The starting design was an 86-residue helical minibinder directed at a C-type lectin domain-containing protein from the fish group Ostariophysi.

Target sequence: MSLLFVLFTASSALGRSFISINITVALTLCPLGWVKFDRRCFSYVSQTLDWASAEAYCLNQGANLASIHSENEYQTVKALIRAYDPKQNPTWLGLNNCQKRRSWFWSDGTKFGYTKWNKGEPNNLNEECCVHMNWRDWNDIPCNLAYPFVCVKSCKLNSVCP

Starting binder: DDEDEAMERAIEKVMEEFKKMSLEEQIKFIEELEKAADELSEIIREKEANGDEDDLDDLEDLYEFVFDVIINAQIYMKREAAKARQ

A model of the two together, with the target as the first chain:
Amino acid sequence: MSLLFVLFTASSALGRSFISINITVALTLCPLGWVKFDRRCFSYVSQTLDWASAEAYCLNQGANLASIHSENEYQTVKALIRAYDPKQNPTWLGLNNCQKRRSWFWSDGTKFGYTKWNKGEPNNLNEECCVHMNWRDWNDIPCNLAYPFVCVKSCKLNSVCP
Amino acid sequence: DDEDEAMERAIEKVMEEFKKMSLEEQIKFIEELEKAADELSEIIREKEANGDEDDLDDLEDLYEFVFDVIINAQIYMKREAAKARQ
């Protein structure tokens, strides 16, 4: 029942009444042009680059290609892509198994665990060791293809995001 | 397609009302939506585990809608902050 209340609150409370509340602003932890969810900042880059060049671009921003560790983070990245590309065309993530076929790595060094593979994926077809996300789910694909991408960086409360 | 267009119009309608809010109201609204996302995720997971498909498609659409609003709201707020710096 709290779901229905939240549903109706989100729809109706938008334009009705909000109680004045003194809340400290938390949305200033991400750089200009980056969106926040939880303690992580995400940025969509529409420039199409191969996987390695996209990772290098993110590194120049103090970030990495996006890693995803929960359903909420998956939806955050998906909604971010949708905001700039409603068709949700293929978009690079930081996932790869190029070093060893059955060993998946996030380029930011975070632990691999959460997955959202498209049906039949990963298929590990010839030289398909990089991962993109589309309107459906994740696919392994050749790393030399050029796609837009999402960067991610973590911000700790005591560490200011640059 | 008809449902996708309705969701897009719903996002636009929400954003029109969001833009009228004060900064403090906007922050609270986003926080409330983040709580809604957590609750929706739990409900969806429980229904899937129990094989309960009643309303599941509607809940999943709402779950995605909530994130669309959260993200569009943040993009708007960041653009406004950038304008204020000039």

Every verdict on binding here is a prediction drawn from a computed structure of the interface, and nothing was measured.

The binder rested mainly on its third helix. Its Tyr63 and Phe67 lay against the target helix bearing Asn72 and Gln75, while its Ile71 and Ile75 covered a hydrophobic patch formed by target Val35, Ala79, Leu80 and Tyr84. From the binder's second helix, Glu34 leaned on target Phe37, and Asp38 made a hydrogen bond to target Asn72. This design served as the initial running best, and each trial was built on the running best and compared with it.

Trial 1, p.Phe67Val, was predicted to be severely damaging. The binder's phenylalanine had packed against target Phe37, Asn72, Gln75 and Thr76, whereas the valine variant could not be placed reliably on the target. A short, branched side chain probably could not span this surface, and valine also suits a helix less well.

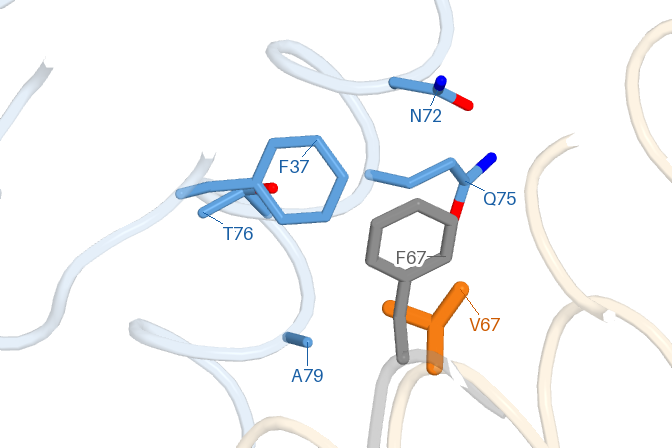
The p.Phe67Val site, with the old side chain in gray, the new one in orange, and target residues including Phe37, Asn72, Gln75 and Thr76 in blue. Each close-up shows one of several predicted models, with close polar atoms joined by dashes; the text follows the consensus of the predictions, so the two can differ.

In trial 2, p.Met21Ser + p.Tyr63Ser was predicted to be highly damaging. Binder Met21, in a loop, had no lasting contact with the target, but Tyr63 had rested on target Glu71 and Gln75 and hydrogen-bonded to Asn72. No dependable binding arrangement emerged for the variant. Loss of the tyrosine's reach is a plausible cause, although the two replacements were not separated.

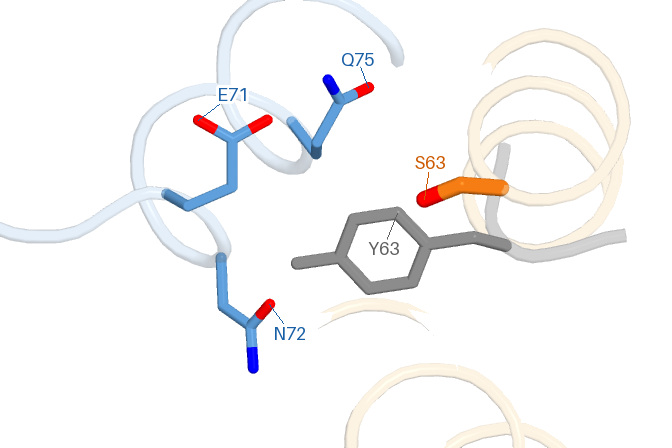
The p.Tyr63Ser replacement beside target Glu71, Asn72 and Gln75.

Trial 3 combined p.Leu33Phe + p.Glu34Gln, with a strongly damaging predicted effect. In the binder's second helix, Leu33 had made no consistent target contact, and Glu34 had lain against target Phe37. The variant's position was too uncertain for contacts to explain the result or implicate either replacement.

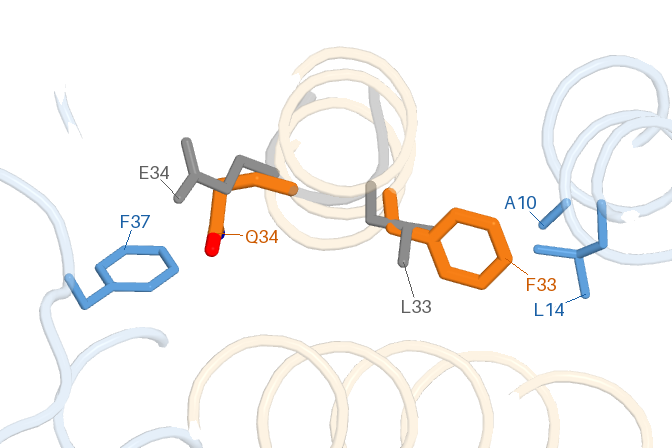
The p.Leu33Phe + p.Glu34Gln pair with target Ala10, Leu14 and Phe37.

Trial 4, p.Glu34Tyr, was predicted to be tolerated, with little change either way. The binder shifted, and the tyrosine kept the packing against target Phe37 while adding a hydrogen bond to the backbone of target Lys36. An extra contact thus brought no evident benefit, and the starting design remained the running best.

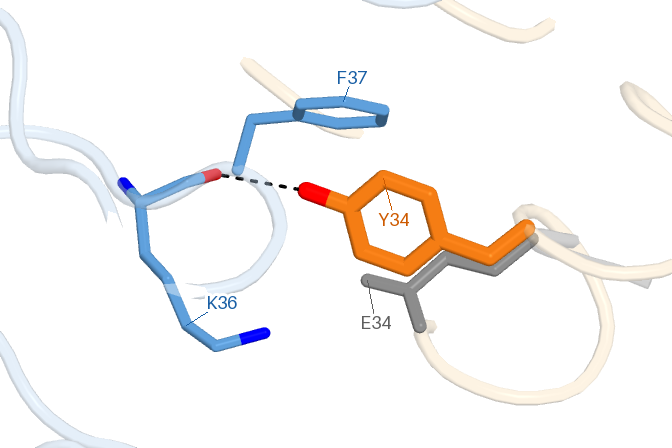
The p.Glu34Tyr replacement next to target Lys36 and Phe37.

For p.Tyr63Arg, in trial 5, the predicted effect was advantageous. Arginine preserved the packing against target Glu71 and Gln75 but exchanged the hydrogen bond to Asn72 for a salt bridge with Glu71. Its long stem and charged tip probably suited this acidic spot. As the binder resettled, its Ser41 and Lys78 gained hydrogen bonds to target Asn72 and the Cys30 backbone, respectively, and its Phe67 left target Phe37. This variant became the running best.

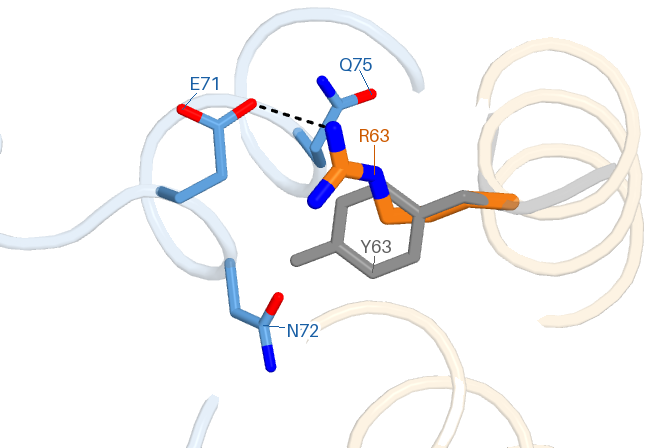
The p.Tyr63Arg replacement among target Glu71, Asn72 and Gln75.

Trial 6 introduced p.Phe67Tyr, which was predicted to be damaging. Tyrosine still lay against target Asn72 and Gln75, and it formed a hydrogen bond to Asn72, but the packing against Thr76 disappeared. Accommodating the hydroxyl may have drawn the ring out of a better seat.

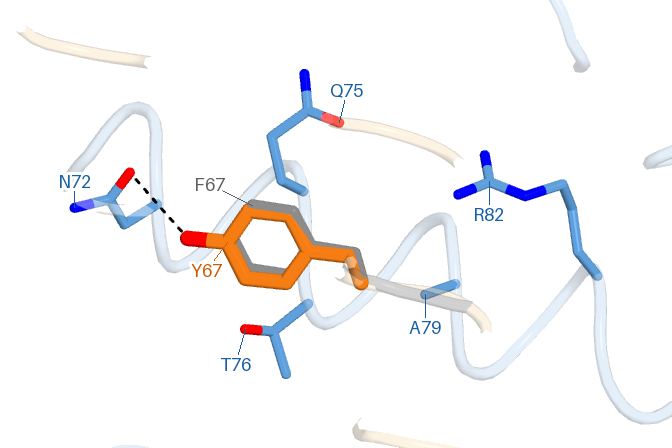
The p.Phe67Tyr replacement with target Asn72, Gln75 and Thr76.

In trial 7, p.Phe67Met was predicted to be severely damaging. Methionine reached target Gln75 and Thr76 but gave up the contact with Asn72. Hydrophobic character alone was apparently insufficient, perhaps because a flexible chain cannot reproduce the broad, rigid face of a ring.

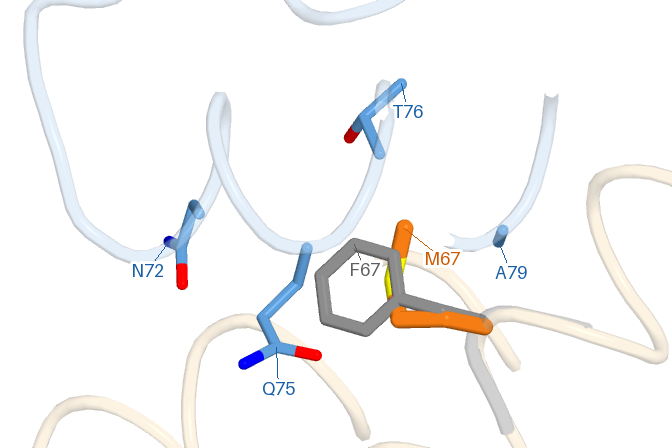
The p.Phe67Met site with target Asn72, Gln75, Thr76 and Ala79.

Trial 8 paired p.Asp68Asn + p.Lys78Asn and was predicted to be highly advantageous. Binder position 68 traded its salt bridge with target Arg82 for packing against Ala79. Binder position 78 left target Leu32 and the Cys30 backbone to lie against Gly33 and hydrogen-bond to the Trp34 backbone, a role well suited to a short amide. The binder moved, and Asp4 and Met7 of its first helix took up target Arg82, although its Phe67 lost target Thr76. Either replacement, or the rearrangement as a whole, could account for the gain. Both entered the running best.

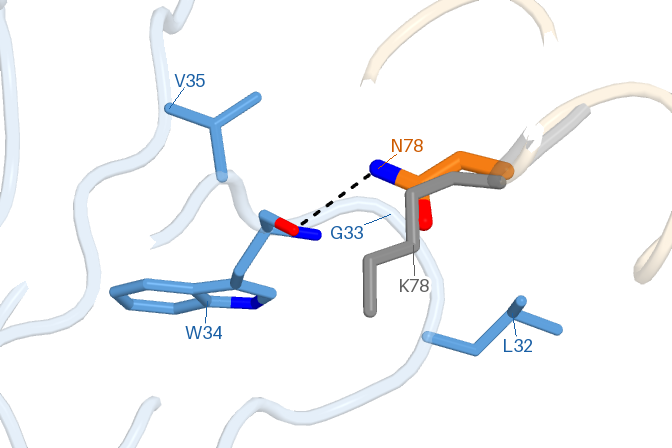
The p.Lys78Asn replacement beside target Leu32, Gly33, Trp34 and Val35.

Trial 9, p.Glu24Arg + p.Glu34Lys, was predicted to be strongly damaging. Binder Glu24 had only grazed target Ile19, and arginine found no lasting partner. Binder Glu34 had by now formed a salt bridge with target Lys36, whereas lysine bonded to that residue's backbone and rested on target Phe37. The binder shifted, gaining some packing elsewhere but losing the bridge from its Glu64 to target Lys78. Lost charge pairing may explain the result, though neither replacement was tested alone.

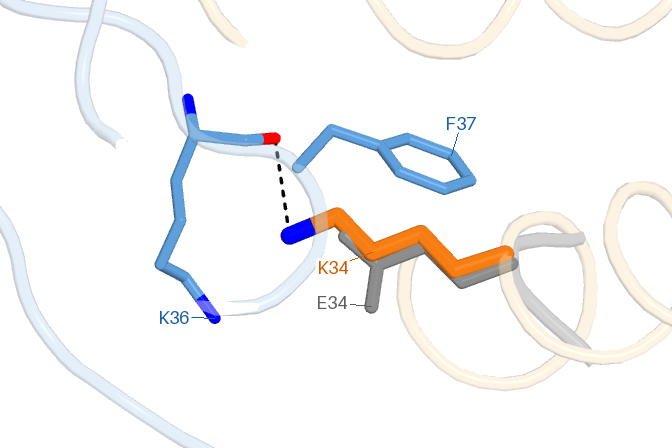
The p.Glu34Lys replacement with target Lys36 and Phe37.

In trial 10, p.Asp38His + p.Arg85Leu was predicted to be advantageous. Histidine retained the hydrogen bond to target Asn72, added one to target Asp38 and packed against target Phe37, making use of a ring that is both flat and polar. Binder Glu34 and Ala37 also settled onto Phe37, and binder Phe67 regained target Thr76. Position 85 merely brushed target Leu32 before and after, so the contacts pointed toward the histidine without proving it responsible. Both replacements were carried forward.

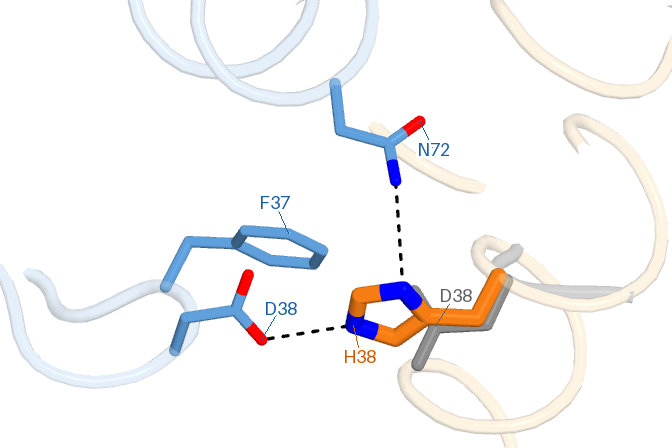
The p.Asp38His replacement among target Phe37, Asp38 and Asn72.

The replacements of trial 11, p.Leu23Val + p.Lys28Ala, were predicted to be tolerated. Neither binder position had engaged the target consistently, and afterward only Ala28 made a glancing contact, with target Ile23. The running best stayed as it was.

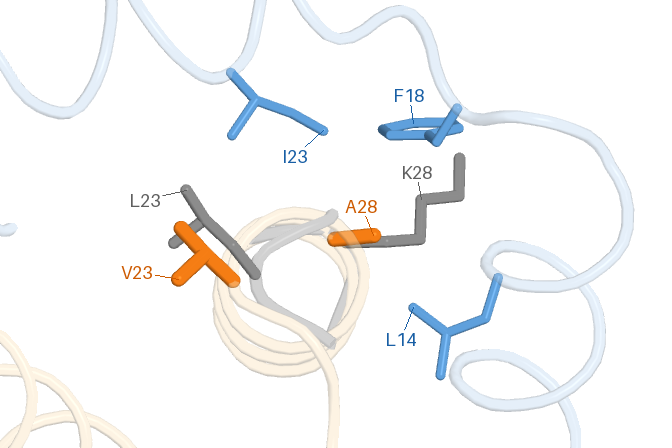
The p.Leu23Val + p.Lys28Ala pair with target Leu14, Phe18 and Ile23.

Trial 12, p.Leu23Phe + p.Ala82Leu, was predicted to be tolerated but brought no advance. Phenylalanine created a contact with target Ile23, and leucine turned a faint touch on target Leu32 into packing. Added hydrophobic contact at these outlying sites seemed to count for little, and neither replacement was kept.

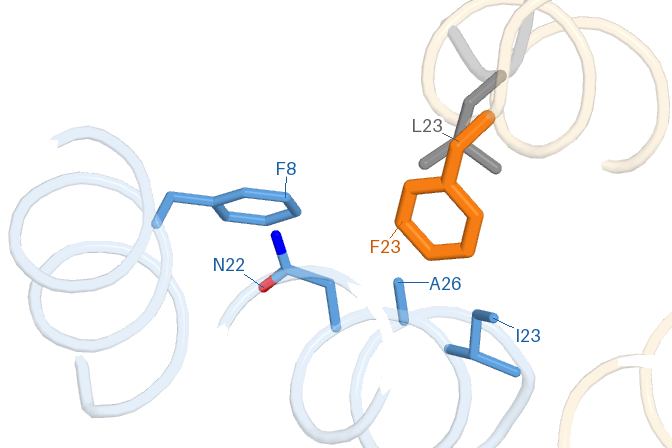
The p.Leu23Phe replacement near target Phe8, Asn22, Ile23 and Ala26.

With p.Ala82Met + p.Leu85Glu, trial 13 gave an essentially neutral prediction. Methionine packed against target Leu32, which alanine had only skimmed, while position 85 remained marginal. Binder Glu64 lost its bridge to target Lys78, suggesting that this pairing was dispensable. The variant was not adopted.

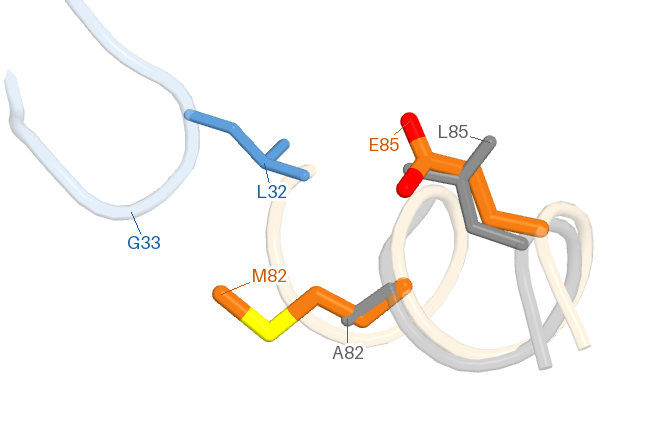
The p.Ala82Met + p.Leu85Glu pair beside target Leu32 and Gly33.

In trial 14, p.Glu8Ala was predicted to be tolerated, leaving the running best unchanged. The glutamate, in the binder's first helix, had formed a salt bridge with target Arg82, which alanine scarcely reached. Surface salt bridges often contribute little because water competes for both charges, and that may have applied here.

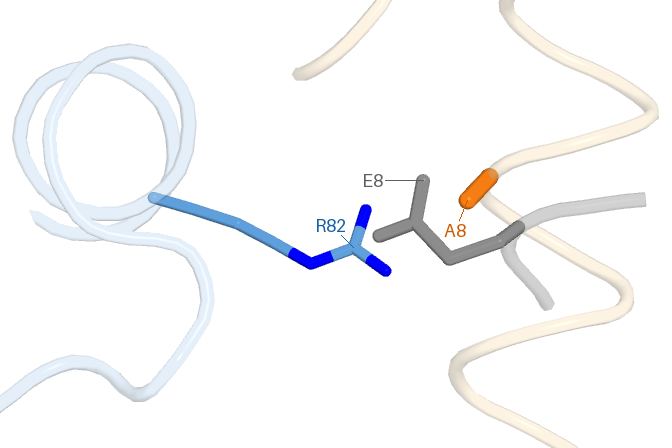
The p.Glu8Ala replacement opposite target Arg82.

Trial 15 introduced p.Phe67Gln and was predicted to be highly damaging. The ring had contacted target Phe37, Asn72, Gln75 and Thr76, whereas glutamine packed only against Gln75 and hydrogen-bonded to Thr76. In the shifted complex, binder Glu34, Ala37 and His38 all lost their packing against target Phe37. The phenylalanine therefore appeared to support the second helix's contacts as well as its own.

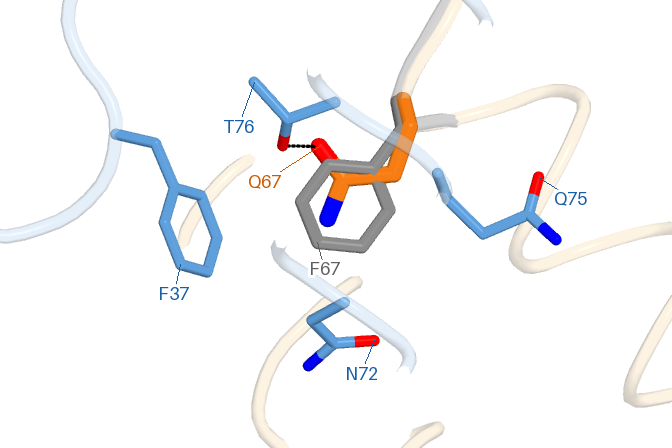
The p.Phe67Gln replacement with target Phe37, Asn72, Gln75 and Thr76.

Trial 16, p.Glu8Ala + p.Asn68Ser, was predicted to be tolerated and was not retained. Binder position 8 lost target Arg82, and serine only brushed Arg82 and Ala79, where asparagine had packed against Ala79. Binder Arg63 regained target Gln75, while binder Glu64 parted from target Lys78. Asparagine itself did not seem essential at position 68.

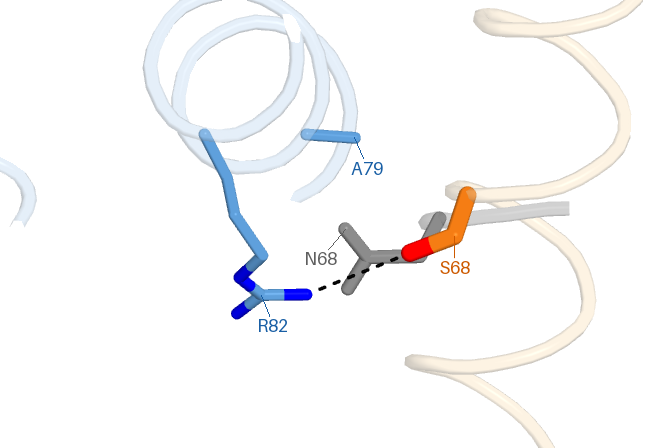
The p.Asn68Ser replacement near target Ala79 and Arg82.

In trial 17, p.Arg63Lys + p.Phe67Met was predicted to be damaging. Lysine hydrogen-bonded to target Asn72 in place of arginine's packing and salt bridge with Glu71. Methionine held target Phe37, Gln75 and Thr76 but lost Asn72. Because methionine alone had fared badly in an earlier background, the cost could not be assigned to lysine.

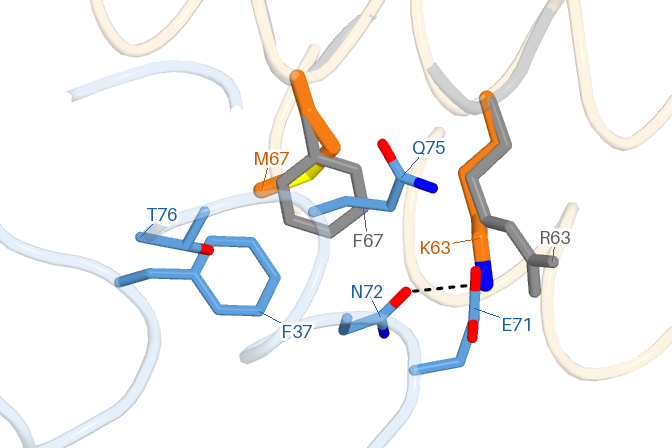
The p.Arg63Lys + p.Phe67Met pair with target Phe37, Glu71, Asn72, Gln75 and Thr76.

The best design overall came from trial 10 and carried p.Asp38His + p.Tyr63Arg + p.Asp68Asn + p.Lys78Asn + p.Arg85Leu. It was predicted to be far better than the start, with a confidently modelled interface.

Final binder: DDEDEAMERAIEKVMEEFKKMSLEEQIKFIEELEKAAHELSEIIREKEANGDEDDLDDLEDLREFVFNVIINAQIYMNREAAKALQ

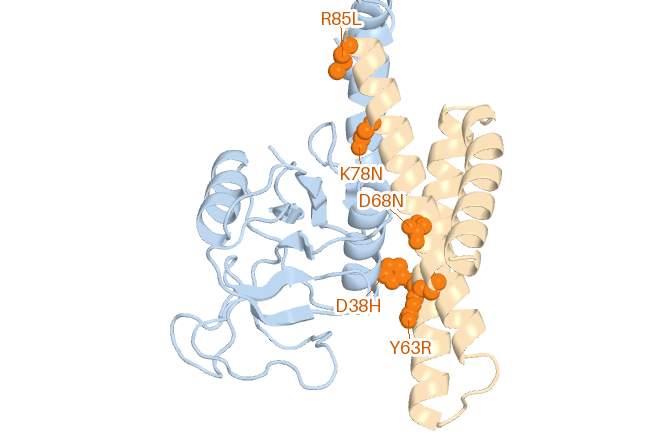
The final complex, with the target in pale blue, the binder in pale orange, and side chains that differ from the start as orange spheres.

For this target, the predictions favored a hydrophobic center on the binder's third helix. Phe67 lay against target Phe37, Asn72, Gln75 and Thr76, and it outperformed valine, tyrosine, methionine and glutamine. Binder Ile71 and Ile75 covered the adjoining hydrophobic patch, and Gln74 bonded to the backbone of target Lys36, although these three were never varied.

Around that center, the predictions favored polar side chains matched to their partners, most clearly arginine at binder position 63 facing target Glu71. The best design also placed histidine at 38 among target Phe37, Asp38 and Asn72, a small neutral residue at 68, and asparagine at 78 against the target Trp34 backbone, each supported only by paired replacements. They argued against replacing binder Phe67 and, less certainly, against serine at 63 or a positive charge at 34 beside target Lys36. Extra bulk at binder positions 23 and 82 offered no predicted gain.